The binder covered a largely hydrophobic surface on the Rieske domain of the glycine betaine monooxygenase oxygenase subunit from Chromohalobacter salexigens. Strands from both ends of the target sequence presented phenylalanine, leucine and methionine side chains, bordered by a loop tryptophan and a helical glutamate. All structures and binding effects described here were inferred by computation, and none was observed experimentally.

Target sequence: WLFVGMTCEIPAKGNYLTVQIGDNPIIVVRGDQGTIHAFHNVCRHRGSRLCTQAKGKVAKLVCPYHQWTYELDGRLLFAGQDMGEDFDLGAHGLKPVAVTHAGGFLFV

Starting minibinder, 94 residues: SPDGSDAFVDAQVPRMLKWLRKNPKKAKKQMKKLKNAKSPKAKKMYKLGKKAAKKGGKKAVAKLIKKNFRKNPGASDDTKVFVMAGIVAILALQ

A model of the two together, with the target as the first chain:
């Protein structure tokens, strides 16, 4: 486990922080009912950086390249018109990262 | 998990120190939480933390935290991190 920030930095649903751990860009986000999620900060479409700012607040996680849209729990909600009818959204959610917190501090 | 092992302490102390030095308002809040804790053990750790930070810096602080965790193996992860963060915050504010 590595310290990445405080829980008070992500106080409300949709608040996030980003951190680089070695070569791995990570996003930590507050979801529904106080849940905390972490993912690789990489869009599943073309591998672009999903969130480029150090912190922020969003309703959905939207890739800036082609607007692939993820729920705060990492599920792919929208992939645009270019993917065809048989495209499996469920197979293209954000890659999860183990996350925990203790004493008001976040670890991944 | 944040189990309070020597390896965990050695990994977190430098990262937390760097972060708290960049965030002095949050460091002050964490130090005050430890300073104002009602538990006799927490009050003792605040006093020892101030002494360690003044005399031996990061190395003394890490040693103190490891010693506390070894003496209190049944403490919750929340309690362990609370004590560690408070002591590291004392050092960050110097």
């Amino acid at each position: 486990w590595l310290f990445v920030g405080m829980t008070c930095e992500i106080p409300a649903k949709g608040n996030y922080l980003t951190v680089q751990i070695g070569d791995n860009p990570i996003i930590v986000v507050r979801g529904d009912q106080g849940t905390i999620h972490a993912f690789h900060n990489v869009c599943r479409h073309r591998g672009s950086r999903l969130c480029t700012q150090a912190k922020g607040k969003v309703a959905k996680l939207v890739c800036p390249y082609h607007q692939w849209t993820y729920e705060l729990d990492g599920r792919l909600l929208f992939a645009g018109q270019d993917m065809g009818e048989d495209f499996d959204l469920g197979a293209h959610g954000l890659k999860p990262v183990a996350v925990t917190h203790a004493g008001g501090f976040l670890f991944v | 998990s944040p189990d309070g092992s020597d390896a965990f302490v050695d990994a977190q102390v430098p990262r937390m120190l760097k972060w708290l030095r960049k965030n002095p308002k949050k460091a002050k809040k964490q130090m005050k939480k430890l300073k104002n804790a009602k538990s006799p053990k927490a009050k003792k750790m605040y006093k020892l933390g101030k002494k360690a930070a003044k005399k031996g810096g990061k190395k003394a602080v890490a040693k103190l935290i490891k010693k506390n965790f070894r003496k209190n193996p049944g403490a919750s992860d929340d309690t362990k991190v609370f004590v560690m963060a408070g002591i590291v915050a004392i050092l960050a504010l110097q």

Each mutant was compared with the running best, initially the starting design. In the binder's first helix, Trp19Arg replaced a ring that rested against target Phe3, Met6 and Glu9. The mutation was predicted to impair binding. Arginine kept the Phe3 contact, hydrogen-bonded to the backbone of target Val4 and formed a salt bridge with Glu9, but these polar gains apparently did not repay the lost packing on Met6.

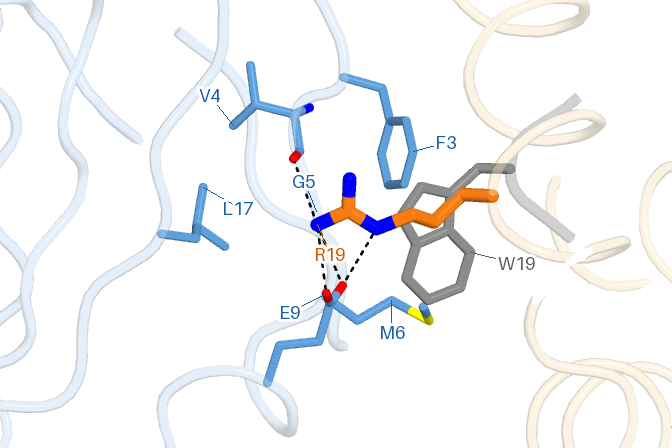
Trp19Arg, with the old side chain in gray, the new one in orange and target residues, including Phe3, Val4, Met6 and Glu9, in blue. The close-ups each come from a single predicted structure, whose polar contacts are dashed; only those that persist from model to model count as bonds in the text.

Trp19Val put a small, branched side chain in place of the same ring. This mutant was expected to be a much weaker binder. It could not be placed reliably on the target, perhaps because valine was too short to span the patch.

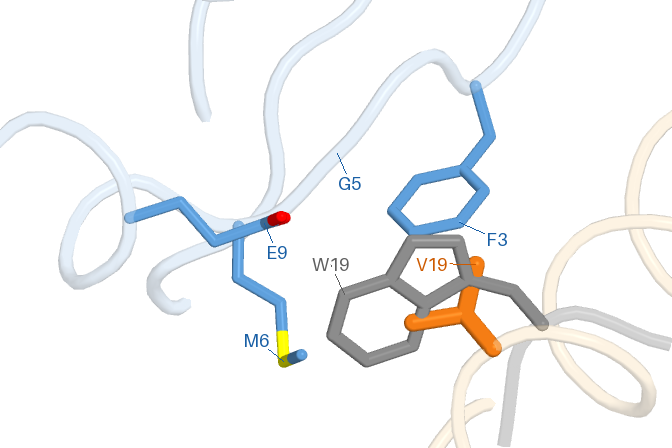
Trp19Val beside target Phe3, Met6 and Glu9.

In the fifth helix, Val81Thr altered a residue touching target Ala102, Gly103, Phe105 and Phe107. The change was computed to be unfavorable, and the binding geometry became uncertain. Because threonine resembles valine in shape, the likely cost was a hydroxyl group in nonpolar surroundings.

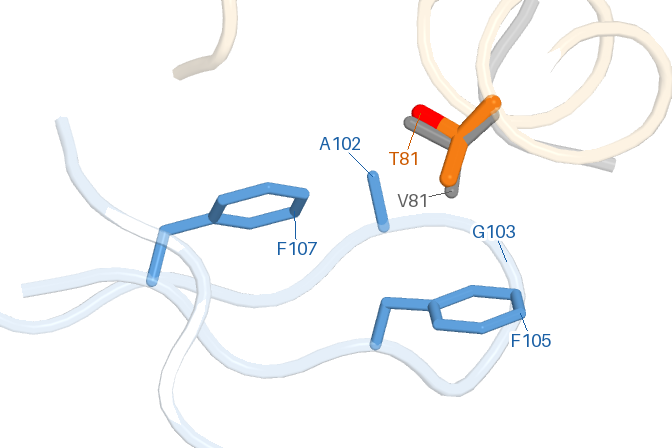
Val81Thr among target Ala102, Gly103, Phe105 and Phe107.

Ser1Gln changed the binder's N-terminal residue, which only grazed target Trp1. It was predicted to be neutral and was not retained. Glutamine made a backbone hydrogen bond with Trp1, while binder Val81 lost contact with target Gly103.

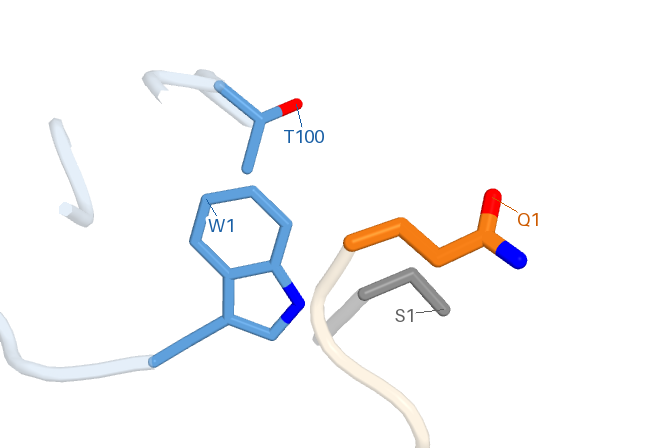
Ser1Gln near target Trp1 and Thr100.

Gln12Met removed a first-helix amide that hydrogen-bonded to the backbone of target Trp1 and Phe3 and lay against Phe107. The mutation was predicted to be deleterious. No dependable model of the complex emerged, plausibly because the methionine side chain could not replace those hydrogen bonds.

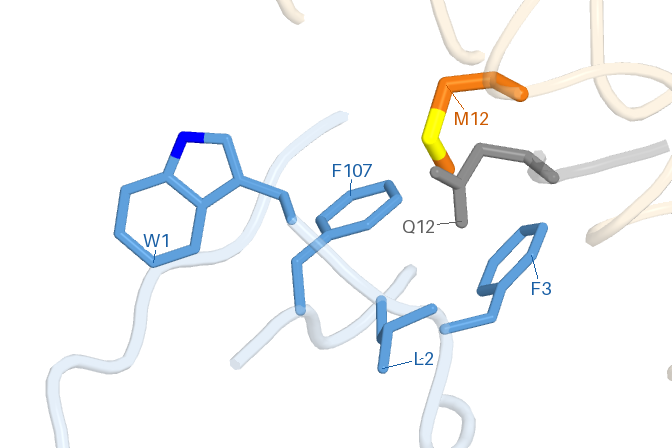
Gln12Met with target Trp1, Leu2, Phe3 and Phe107.

One helical turn along, Met16Lys introduced a charge where methionine contacted target Phe3 and Phe105. It was computed to be strongly unfavorable. The bound arrangement was unresolved, but burying a charge between two phenyl rings would probably be costly.

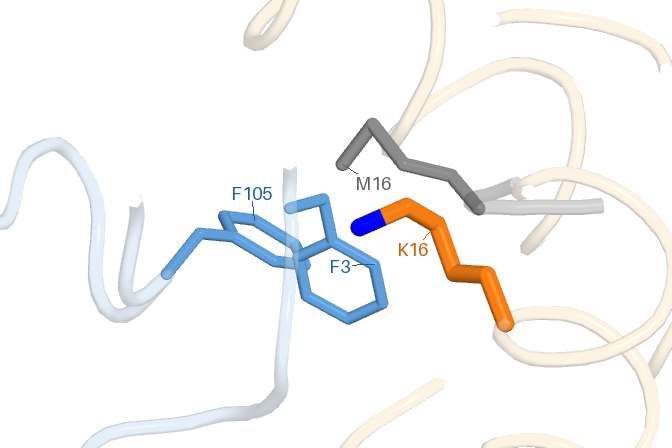
Met16Lys beside target Phe3 and Phe105.

Trp19Phe exchanged the indole lying on target Phe3, Met6 and Glu9 for a smaller aromatic ring. It was predicted to improve binding greatly, and the mutant became the running best. Phenylalanine touched the same residues, so the contacts alone did not explain the gain; its ring may have fitted the patch with less strain.

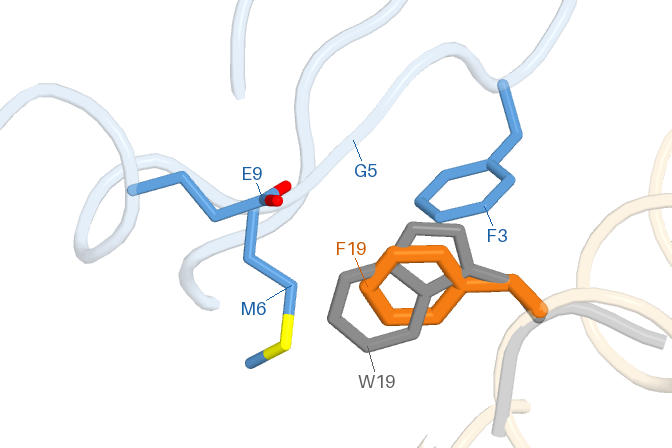
Trp19Phe against target Phe3, Met6 and Glu9.

Phe19Gly then removed the side chain covering target Phe3, Met6 and Glu9. The result was expected to be a far weaker binder and had no well-defined position on the target. Besides giving up the packing, glycine may have destabilized the helix.

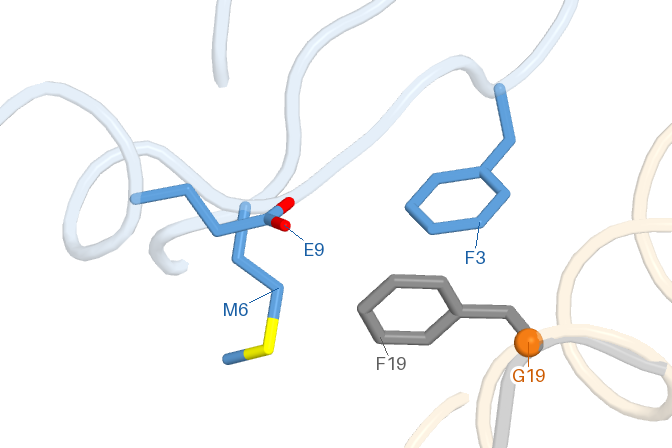
Phe19Gly, superimposed on the earlier design's bound position, with target Phe3, Met6 and Glu9.

In the binder's N-terminal loop, Asp3Met replaced a residue with no persistent target contact. The mutation was predicted to be beneficial and was carried forward with Phe19. Methionine reached target Trp1, Ala102 and Phe107, although binder Ser1 lost a backbone hydrogen bond to Trp1 and binder Pro2 left Phe107. Either the new packing or the removal of a charge beside this nonpolar surface could have contributed.

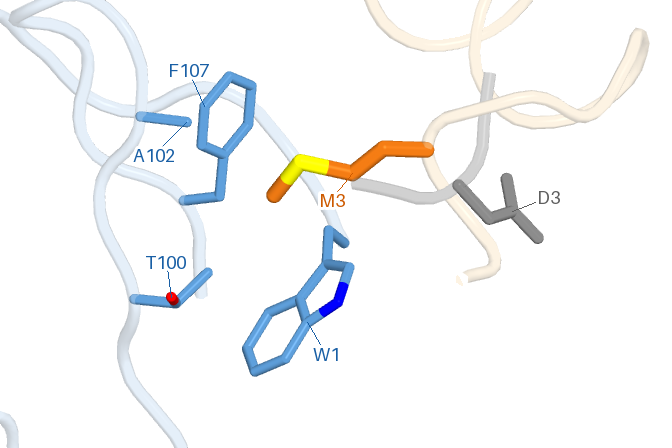
Asp3Met near target Trp1, Thr100, Ala102 and Phe107.

Phe8Trp enlarged a first-helix ring that contacted target Trp1 and Phe107. Predicted binding was essentially unchanged, and Phe8 stayed. Tryptophan kept the Phe107 contact and hydrogen-bonded to the Trp1 backbone, a gain possibly offset by lost packing of binder Gln12 on target Phe107 and binder Arg15 on target Phe3.

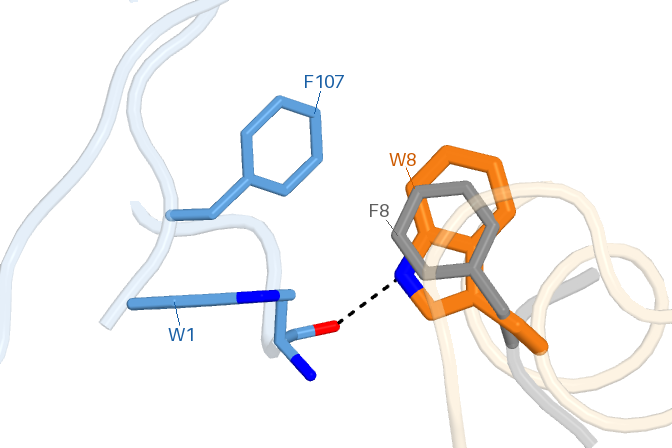
Phe8Trp beside target Trp1 and Phe107.

Phe19Arg substituted a flexible cation for the ring on target Phe3, Met6 and Glu9. It was predicted to be highly deleterious. Arginine again touched Phe3, bonded to the target Val4 backbone and paired with Glu9 without contacting Met6, suggesting that aromatic coverage mattered more here than charge pairing.

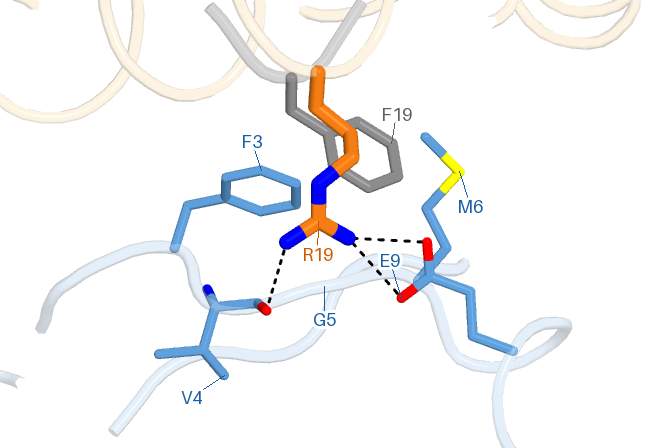
Phe19Arg with target Phe3, Val4, Met6 and Glu9.

Met3Ile placed a branched side chain where methionine met target Trp1, Ala102 and Phe107. The mutation was computed to be neutral, and Met3 was kept. Isoleucine only brushed Trp1 and Ala102, so the earlier gain at this position may have owed more to replacing aspartate with a nonpolar residue than to methionine's particular contacts.

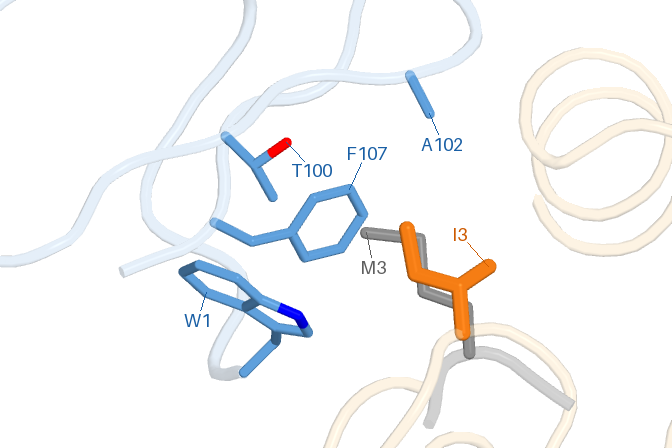
Met3Ile near target Trp1, Ala102 and Phe107.

Phe8Ile exchanged the ring against target Trp1 and Phe107 for an aliphatic group. This was predicted to impair binding severely. Isoleucine reached only Trp1, and binder Met3 lost target Ala102, although binder Gln12 gained packing on target Phe3. An aromatic side chain able to reach Phe107 appeared to be important.

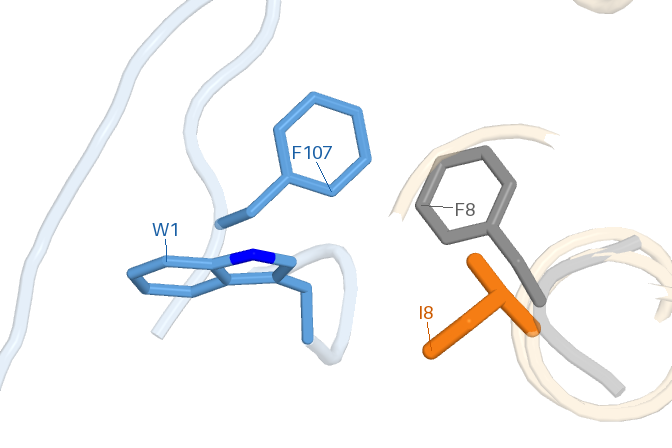
Phe8Ile beside target Trp1 and Phe107.

With Met16Trp, a bulky indole replaced the flexible chain lying on target Phe3 and Phe105. The mutant was expected to be a much weaker binder, and its placement was unreliable. Together with the lysine result, this suggested a site that tolerated neither charge nor much extra bulk.

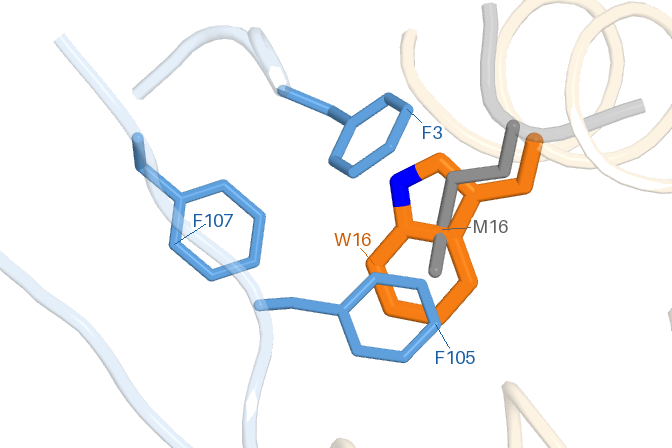
Met16Trp among target Phe3, Phe105 and Phe107.

Gln12Phe replaced the glutamine that bonded to the backbone of target Trp1 and Phe3 and, in the running best, touched Leu2 and Phe107. The substitution was computed to be unfavorable. Only the Phe107 contact survived, and binder Arg15 lost its packing on target Leu2. As with methionine, the missing hydrogen bonds were the probable cause.

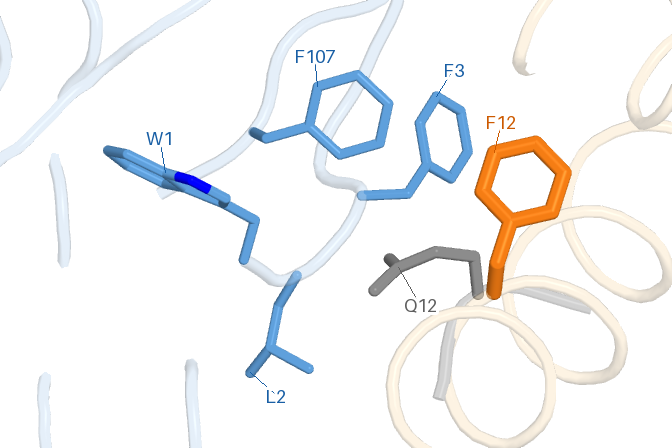
Gln12Phe with target Trp1, Leu2, Phe3 and Phe107.

Arg15His shortened a first-helix residue that lay across target Leu2 and Phe3 and hydrogen-bonded to the Phe3 backbone. A weaker binder was expected from this change. Histidine retained only Leu2, so the loss of Phe3 probably accounted for the decline.

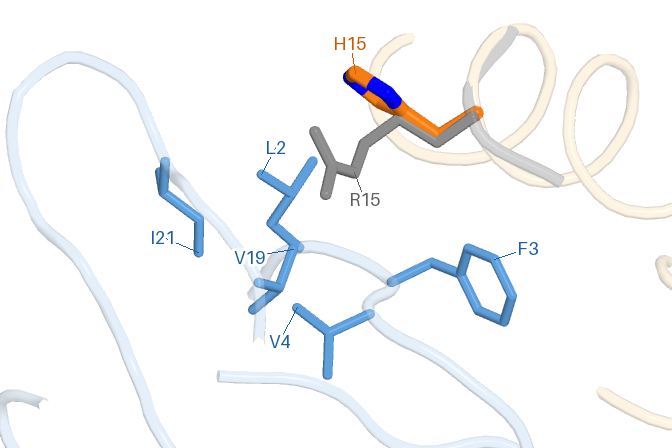
Arg15His near target Leu2, Phe3, Val19 and Ile21.

Leu20Phe altered a first-helix residue that made no consistent contact with the target. The mutation was computed to be favorable and joined Met3 and Phe19 in the running best. The new ring reached target Phe105, while binder Met16 gained packing on target Phe107 and binder Asp78 on target Gly103. The benefit likely came from a broader, more closely seated interface.

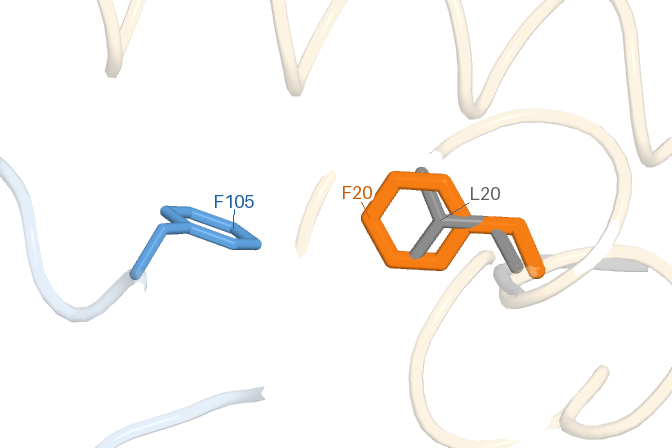
Leu20Phe beside target Phe105.

In the second helix, Gln30Val replaced a polar residue resting on target Phe105. It was predicted to be neutral and was not adopted. Valine preserved that contact, and binder Lys26 gained one with target Glu9; the amide was seemingly dispensable.

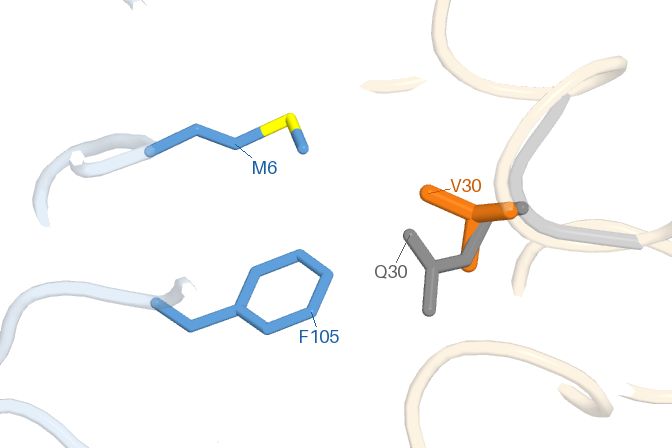
Gln30Val near target Met6 and Phe105.

Arg15Leu removed the charge from the residue that covered target Leu2 and Phe3 and bonded to the Phe3 backbone. The mutant was expected to bind about as well as the running best, which kept Arg15. Leucine lost the hydrogen bond but, unlike histidine, touched both residues, implying that packing was the main contribution at this position.

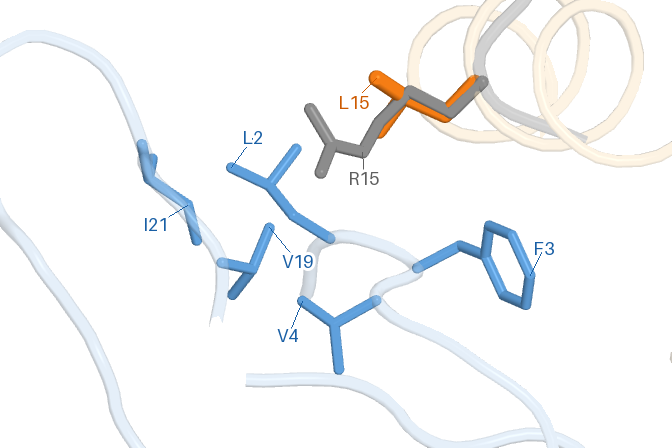
Arg15Leu near target Leu2, Phe3, Val19 and Ile21.

The best design overall combined Asp3Met, Trp19Phe and Leu20Phe. It was expected to be a much stronger binder than the starting design, and its interface was modelled with confidence.

Final sequence: SPMGSDAFVDAQVPRMLKFFRKNPKKAKKQMKKLKNAKSPKAKKMYKLGKKAAKKGGKKAVAKLIKKNFRKNPGASDDTKVFVMAGIVAILALQ

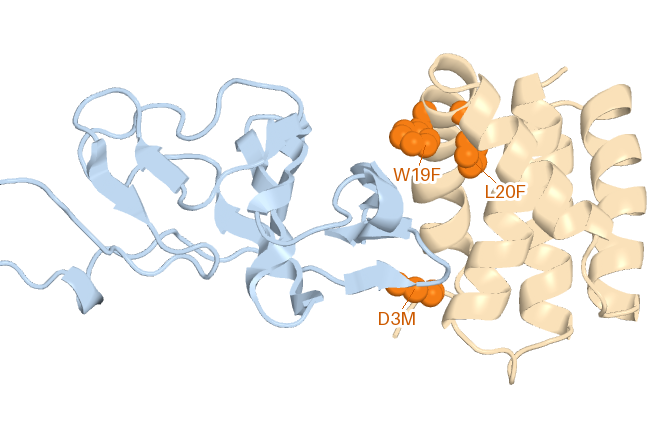
The whole final complex, with the target in pale blue, the binder in pale orange and the side chains from Asp3Met, Trp19Phe and Leu20Phe as orange spheres.

Taken together, the predictions favored a binder whose first helix covered target Phe3, Phe105 and Phe107 with well-fitted nonpolar side chains. On the binder, they preferred phenylalanine at positions 19 and 20, an aromatic ring at 8 and a flexible methionine at 16, supported by valine at 81 and a nonpolar residue at 3. The clearest polar preference was for Gln12, which hydrogen-bonded to the target backbone. Position 15 accepted arginine or leucine, both of which reached target Leu2 and Phe3, and positions 1 and 30 tolerated the substitutions tested. The predictions disfavored small residues or arginine at 19, even with a salt bridge, as well as lysine or tryptophan at 16, isoleucine at 8, hydrophobic replacements at 12, histidine at 15 and threonine at 81.